Engineer: How does an antibody grip a mostly helical surface where tryptophans lie among arginines and acidic side chains? It has to cover nonpolar rings while accommodating both kinds of charge.

The target is adenylyl-sulfate kinase from a Cytophagales bacterium: MILWIAGQSKSGKTTLAKEFIKRIPDAVHLDGDRMRDTINKDLGLSQSDREENCWRIARLASELESQGKDVIVSVIAPYRELRWDIKRTIDCNFIILQGGMEHPDYPFEYDECACHSSSRNCAN

The starting Fv is: VH: QVQLQQSGAELMKPGASVKISCKATGYTLNNYLIEWVKQRPGHGLEWIGEINMKSGSTNYNEKFKGKATFTADTSSNTAYMQLSSLTSEDSAVYYCARNDLWSGKYVMYWGQGTSVTVSS VL: DIKMTQSPSSMYASLGERVTITCKASQDIRYYISWFQQKPGKSPKTLIYRTSNLNDGVPSRFSGSGSGQDYSLTISSLEYEDMGIYYCLQDFSLPFTFGSGTKLEIK

Predicted complex (target, then binder):
Amino acid sequence: MILWIAGQSKSGKTTLAKEFIKRIPDAVHLDGDRMRDTINKDLGLSQSDREENCWRIARLASELESQGKDVIVSVIAPYRELRWDIKRTIDCNFIILQGGMEHPDYPFEYDECACHSSSRNCAN
Amino acid sequence: QVQLQQSGAELMKPGASVKISCKATGYTLNNYLIEWVKQRPGHGLEWIGEINMKSGSTNYNEKFKGKATFTADTSSNTAYMQLSSLTSEDSAVYYCARNDLWSGKYVMYWGQGTSVTVSS
Amino acid sequence: DIKMTQSPSSMYASLGERVTITCKASQDIRYYISWFQQKPGKSPKTLIYRTSNLNDGVPSRFSGSGSGQDYSLTISSLEYEDMGIYYCLQDFSLPFTFGSGTKLEIK
């Protein structure tokens, strides 16, 4: 199982992730800030680098799941189309947190519809 | 270097079913999407749908629901499309293509195509 | 469904000529467009993805541009090997849809 907690900075992603880990103590936590301090230290803040950061984390999550791990991801993932592509590629579940601190250069794009994931506008 | 090898040409009778294979060889990753595309002379290209090779999850073009069925065998890196209740309108070249979302590049790599001919 | 209106349906051009092929989407597709070349008896080959990114091994005379609903593929200087049929594809919304194709022939 891969669970992806997305939302703006300070929306409570890491806090919610830690609550899930208390209930699933063997789960692997992939935190966006920790990844940027370690394996993704080479990435900047451009849209292409944000997309690459998310794809690297998605690839790692998928590998861990194939090894039998449950994976909890806490990463902003602001782009709707990116979340949809990740969901259909690795078949993960998104939880979208409201609130937090929006950055003007990459505002969080909330899902626009209550429909199924049949378009890029829906990533649930 | 991803290469897709499709099964050979098929001559079919109306009402029959056919199963087309698409094997990924070379450098293969789990968690990739196989797209299926139909090409009839004079009708261009039509997207039939896609399958996730790891999960088996599918998305179908509504036009092809009930006509096409996708399956995947992850142990052999092979995707399959079955076409049911064949009619002359199903005579086409069918392509599989690997959608390389996994690399973040969104590039499609195409198989060689499988010709299906439905005779009267 | 998103309709992709591709034009022209066919064209003749001279060697060295600048060629432009257009696709208009029935709604905003937010740069989710790819361009393919198909030569007779061959499978399609990806030229451009995400509007303007050149696929590996594609000559630099090919370029893509556009935004919103309006996108184009340009060949800066036509070469003999560029003859074939060109297709656009939107991959913004399911079902994915192709343009009707542009047959390019050298005069």

Analyst: Every structure and binding outcome here is a computed prediction, not a measurement. Antibody residues carry HC or LC for heavy or light chain, numbered sequentially along each; unprefixed residues are the target's.

Engineer: LC Phe92, in CDR-L3, touches Glu81 and Arg120 and shares a backbone hydrogen bond with the latter. What does LC F92Y do?

Analyst: Predicted binding is unchanged. Tyrosine keeps the Arg120 contacts but leaves Glu81. The starting design remains our reference, the best so far, on which each variant is built.

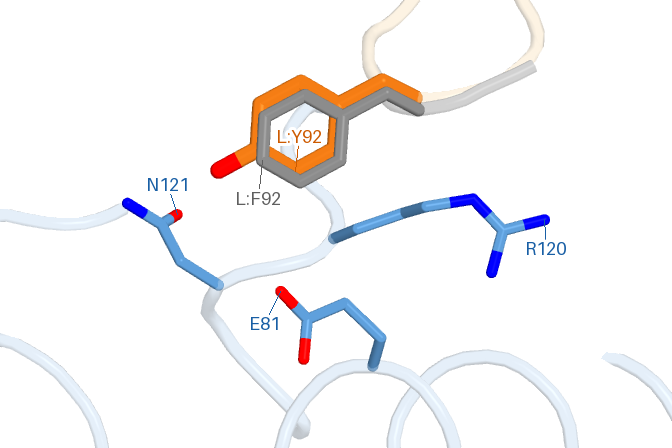
LC F92Y near Glu81 and Arg120, with the old side chain gray, the new one orange and target residues blue. Throughout, dashed lines are the polar contacts of just the one model drawn; a bond that most other predictions lack is treated as absent in the text.

Engineer: And HC N99E + LC L94S? HC Asn99 grazes Arg88, while LC Leu94 rests against Trp84 and Ser118.

Analyst: The modelled interaction gets weaker. Glutamate forms a salt bridge with Arg88, and serine holds Ser118 but loses Trp84. Uncovering that ring may outweigh the bridge, though neither swap is isolated.

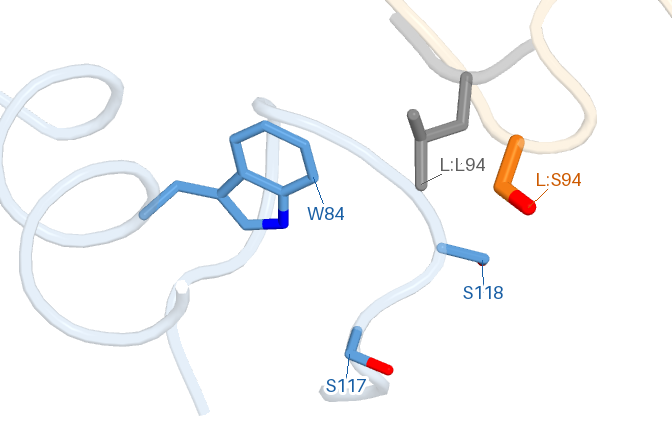
LC L94S beside Trp84 and Ser118.

Engineer: Take HC W102F + LC Y32R. HC Trp102, in CDR-H3, contacts Arg59, Ser62, Thr89 and Ile90; LC Tyr32, in CDR-L1, meets Glu81 and Arg120.

Analyst: A predicted gain, and both swaps enter the reference. Phenylalanine keeps those contacts and adds Trp55. LC Arg32 and LC Arg50 bridge to Asp85, which HC Tyr106 releases. Ring fit, charge pairing or both could be responsible.

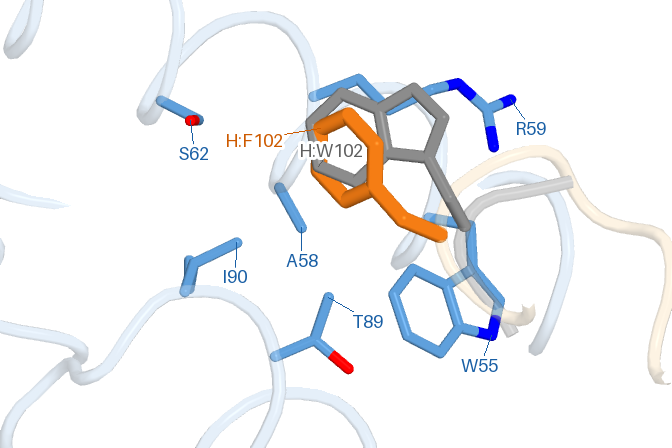
HC W102F among Trp55, Arg59, Ser62, Thr89 and Ile90.

Engineer: What about HC M53L+L101M? HC Met53 has no lasting target contact, and HC Leu101 lies against Trp55, Asp85 and Thr89.

Analyst: Predicted affinity holds level, so neither is kept. HC Leu53 is also unengaged, and HC Met101 still covers Trp55 and Asp85, which apparently suffices.

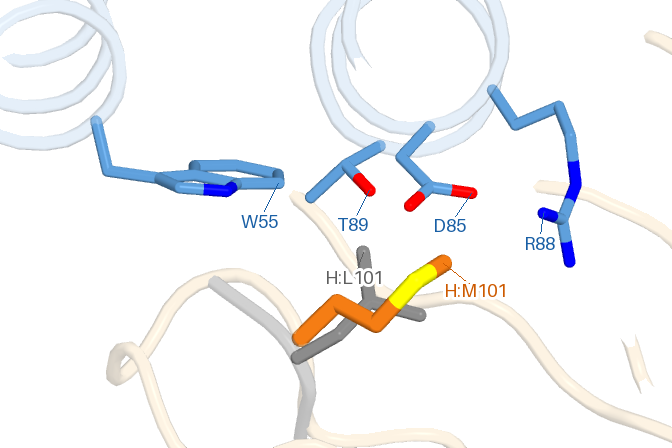
HC L101M near Trp55, Asp85 and Thr89.

Engineer: LC Arg30 pairs with Glu81 and Glu109 but sits near Arg80. How does LC R30Q fare?

Analyst: It ties with the reference, which stays. Glutamine only brushes Glu81; relief from Arg80's repulsion may offset the lost salt bridges.

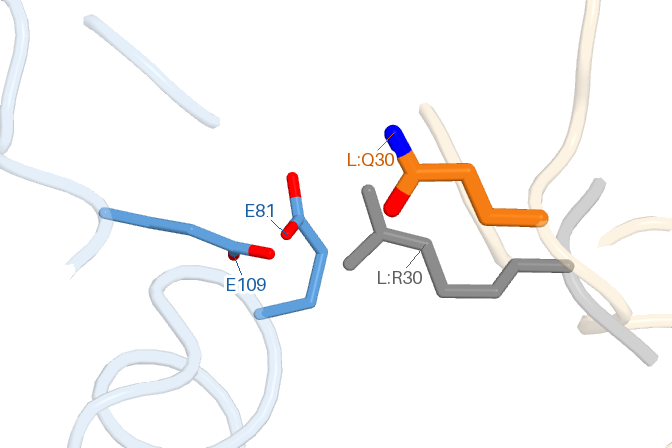
LC R30Q with Glu81 and Glu109.

Engineer: HC Ser55, in CDR-H2, just reaches Asp91. What happens with HC S55D?

Analyst: Predicted binding stays about the same, and serine remains. Aspartate finds no steady partner, suggesting a peripheral position.

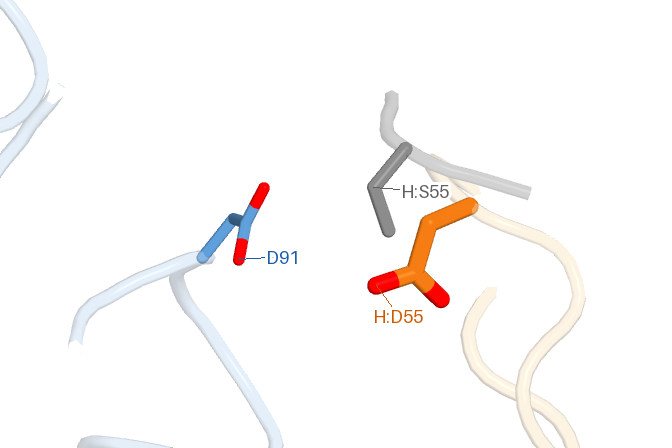
HC S55D near Asp91.

Engineer: In that loop, HC Glu50 bridges to Arg88, and HC Asn52 hydrogen-bonds to the backbone of Arg88 and Thr89. What of HC E50Y+N52D?

Analyst: A large predicted loss. Those bonds disappear, as does a bridge from HC Glu35 to Arg88. Tyrosine lacks the charge and aspartate lacks the amide hydrogen-bond donor, so either could be to blame.

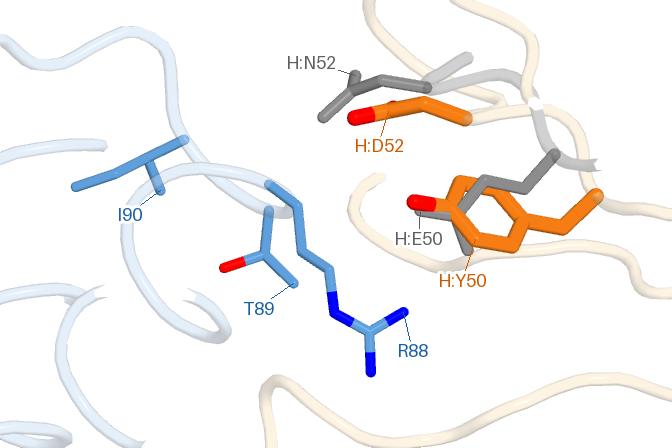
HC E50Y+N52D facing Arg88 and Thr89.

Engineer: Consider HC S55K+L101V, replacing the serine near Asp91 and the leucine against Trp55, Asp85 and Thr89.

Analyst: The modelled interaction is about as strong, so the reference stands. Lysine bridges to Glu65, while valine keeps leucine's partners. HC position 101 seems to accept various nonpolar shapes.

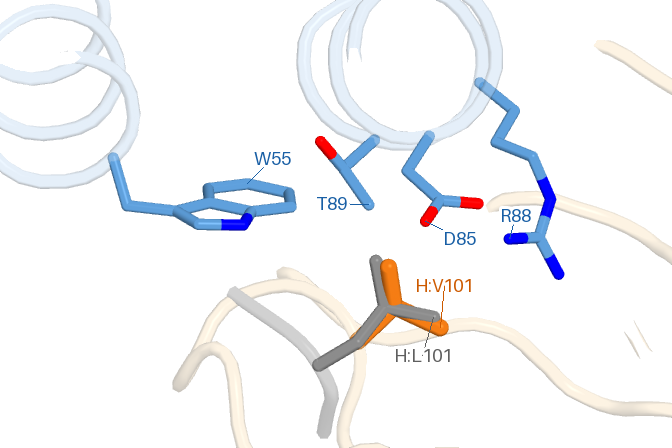
HC L101V beside Trp55, Asp85 and Thr89.

Engineer: And HC S55D + LC F92K? The serine skims Asp91, and the phenylalanine now leans on Glu81.

Analyst: Level by the score, and not kept. Aspartate again has no partner, and lysine's salt bridge with Glu81 brings no evident benefit, perhaps because water competes for these charges.

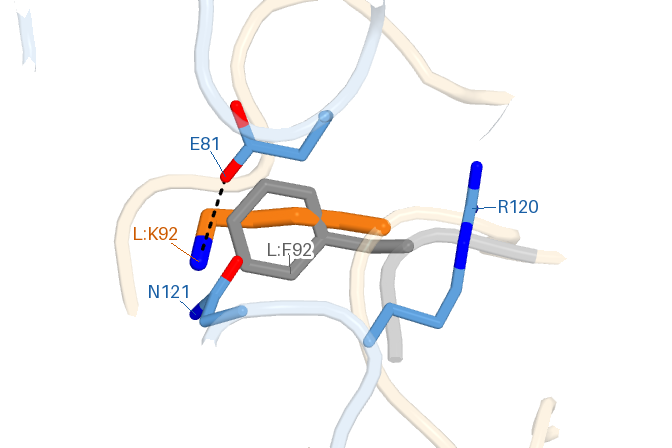
LC F92K near Glu81 and Arg120.

Engineer: What follows from HC L29H+N59G? HC Leu29, in CDR-H1, has no regular target contact, and HC Asn59, in CDR-H2, lightly meets Trp84 and Arg88.

Analyst: Predicted binding is improved, and both carry forward. Neither new residue engages the target steadily, although HC Lys54 gains a bridge to Glu65. Contacts at the swapped positions don't explain the result.

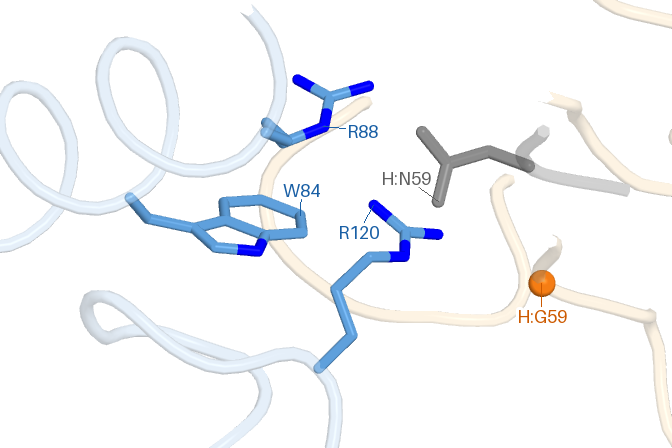
HC N59G with Trp84 and Arg88.

Engineer: HC Leu33, in CDR-H1, lies along Arg88. How about HC L33I?

Analyst: No real change in predicted affinity, so leucine stays. The similarly nonpolar isoleucine makes the same contact.

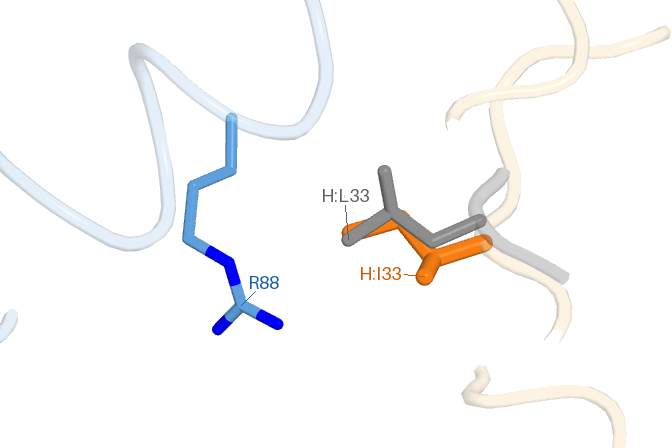
HC L33I beside Arg88.

Engineer: LC Leu94 sits against Trp84. What does LC L94F give?

Analyst: Predicted affinity increases, making this the reference, even though HC Glu35 loses its bridge to Arg88. Phenylalanine also contacts Trp84, and its broad ring probably covers it better. That fits the earlier loss in the variant with serine here.

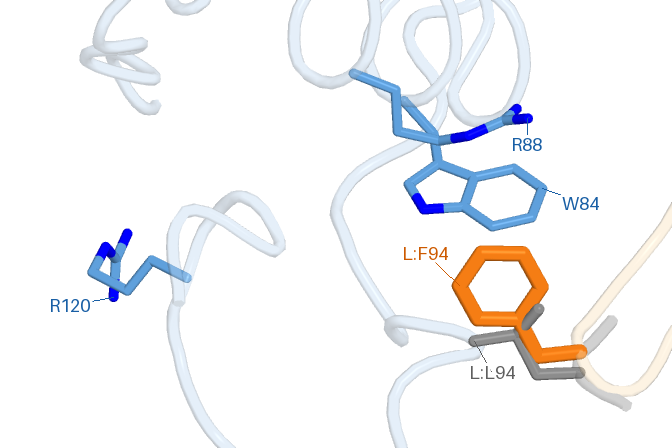
LC L94F near Trp84, Arg88 and Arg120.

Engineer: Its neighbour LC Ser93 has only glancing contact with Trp84. And LC S93A?

Analyst: Predicted binding is unchanged, as is the reference. Alanine's contact is equally faint, so the hydroxyl seems dispensable.

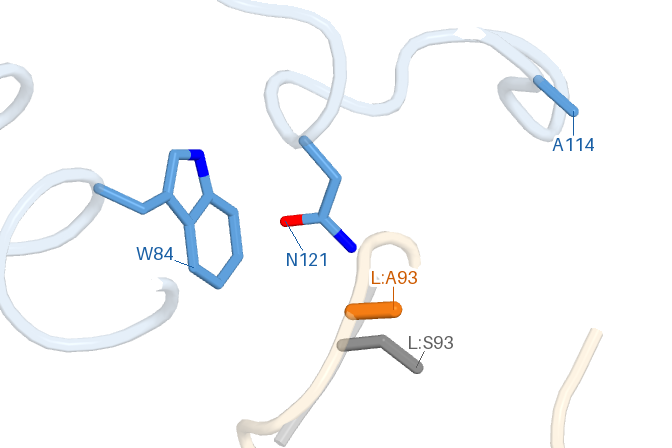
LC S93A with Trp84, Ala114 and Asn121.

Engineer: HC L33D puts an acid where leucine lies against Arg88. What is the result?

Analyst: The modelled interaction gets much weaker. Aspartate does bridge to Arg88, but the antibody shifts on the target. HC Asn52 loses its hydrogen bonds to the Arg88 and Thr89 backbone, and HC Asn31 its bond to Ser62. Since isoleucine is tolerated, nonpolar bulk here probably keeps those bonds aligned.

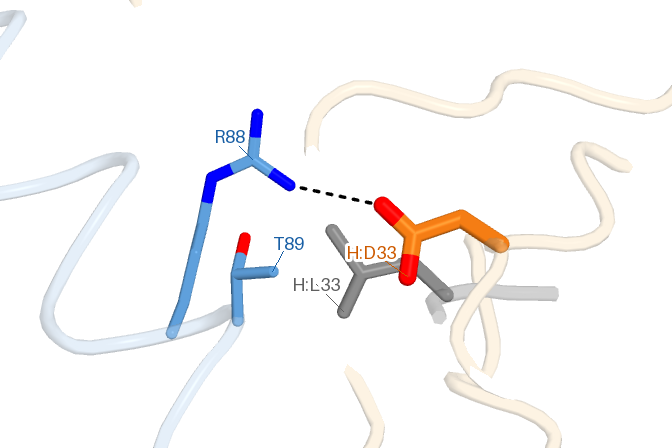
HC L33D next to Arg88 and Thr89.

Engineer: What about HC F102L+Y106K? HC Phe102 contacts Arg59, Ser62, Thr89 and Ile90, while HC Tyr106 now touches and hydrogen-bonds to Trp55.

Analyst: That variant is inferior by the score. Leucine reaches Trp55 but gives up Ser62, lysine bridges to Asp85, and the HC Ser103 backbone loses its bond to Arg59. HC position 102 may prefer a ring, or lysine may crowd the LC arginines at Asp85; the pair can't tell us which.

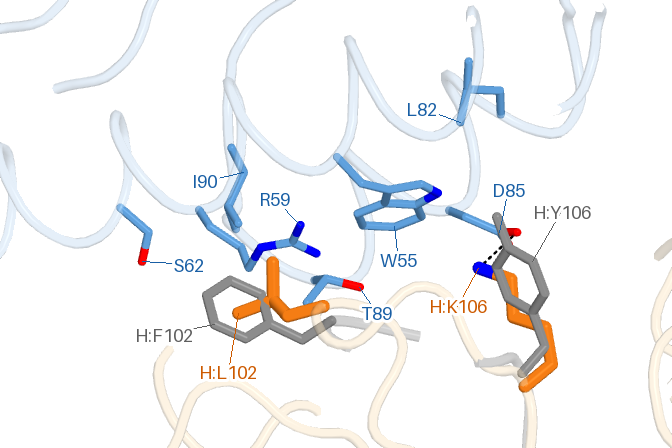
HC F102L+Y106K among Trp55, Arg59, Ser62 and Asp85.

Engineer: And HC Y106P alone, replacing that CDR-H3 tyrosine against Trp55?

Analyst: This brings a predicted gain and becomes the reference. Proline makes no sustained target contact, but HC Glu35 regains Arg88, HC Leu101 reaches Thr89 and LC Phe96 meets Arg88. It may restrain the loop so that other residues seat better.

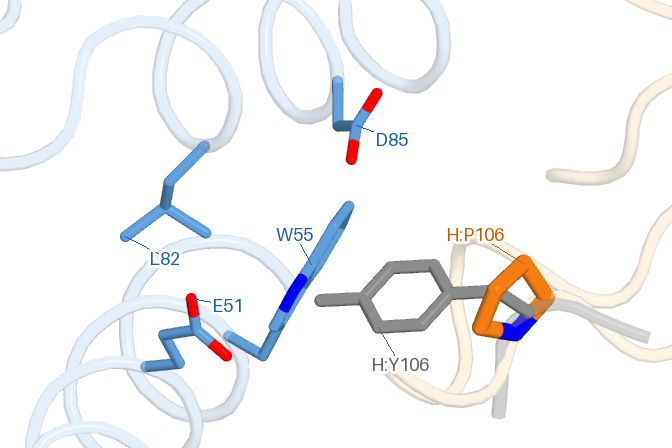
HC Y106P near Trp55 and Asp85.

Engineer: Which design is best overall?

Analyst: The one with HC L29H+N59G+W102F+Y106P and LC Y32R+L94F. Its predicted binding is greatly improved over the start, and its interface is modelled with confidence.

Its sequence is: VH: QVQLQQSGAELMKPGASVKISCKATGYTHNNYLIEWVKQRPGHGLEWIGEINMKSGSTGYNEKFKGKATFTADTSSNTAYMQLSSLTSEDSAVYYCARNDLFSGKPVMYWGQGTSVTVSS VL: DIKMTQSPSSMYASLGERVTITCKASQDIRYRISWFQQKPGKSPKTLIYRTSNLNDGVPSRFSGSGSGQDYSLTISSLEYEDMGIYYCLQDFSFPFTFGSGTKLEIK

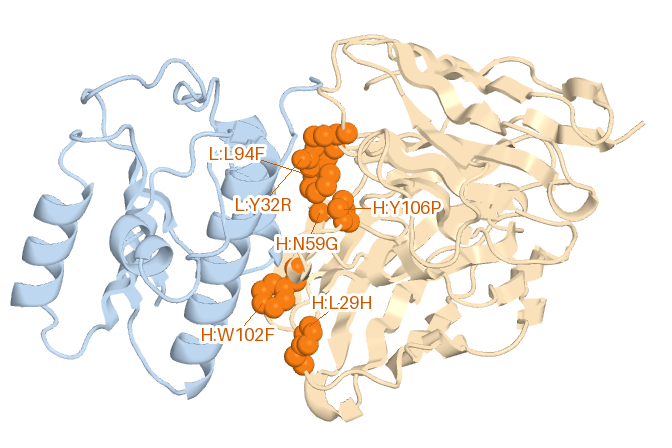
The final complex, with the target pale blue, the antibody pale orange and side chains differing from the start as orange spheres.

Engineer: So what does this target want from a binder?

Analyst: The predictions favor surrounding Arg88 with mixed chemistry: acids at HC 50 and, less consistently, HC 35, an aliphatic side chain at HC 33, and asparagine at HC 52 to bond the target backbone. They favor phenylalanine at LC 94 against Trp84, a nonpolar residue at HC 101 against Trp55, and proline at HC 106. Phenylalanine at HC 102 and arginine at LC 32, facing Asp85, are supported as a pair, as are HC His29 and HC Gly59.

HC 55 and LC 30, 92 and 93 appear tolerant. The predictions argue against uncovering Trp84, disrupting HC Glu50 and HC Asn52 together, or putting an acid at HC 33. A new salt bridge is no assurance of a predicted gain, especially when it costs nonpolar contact or hydrogen bonds.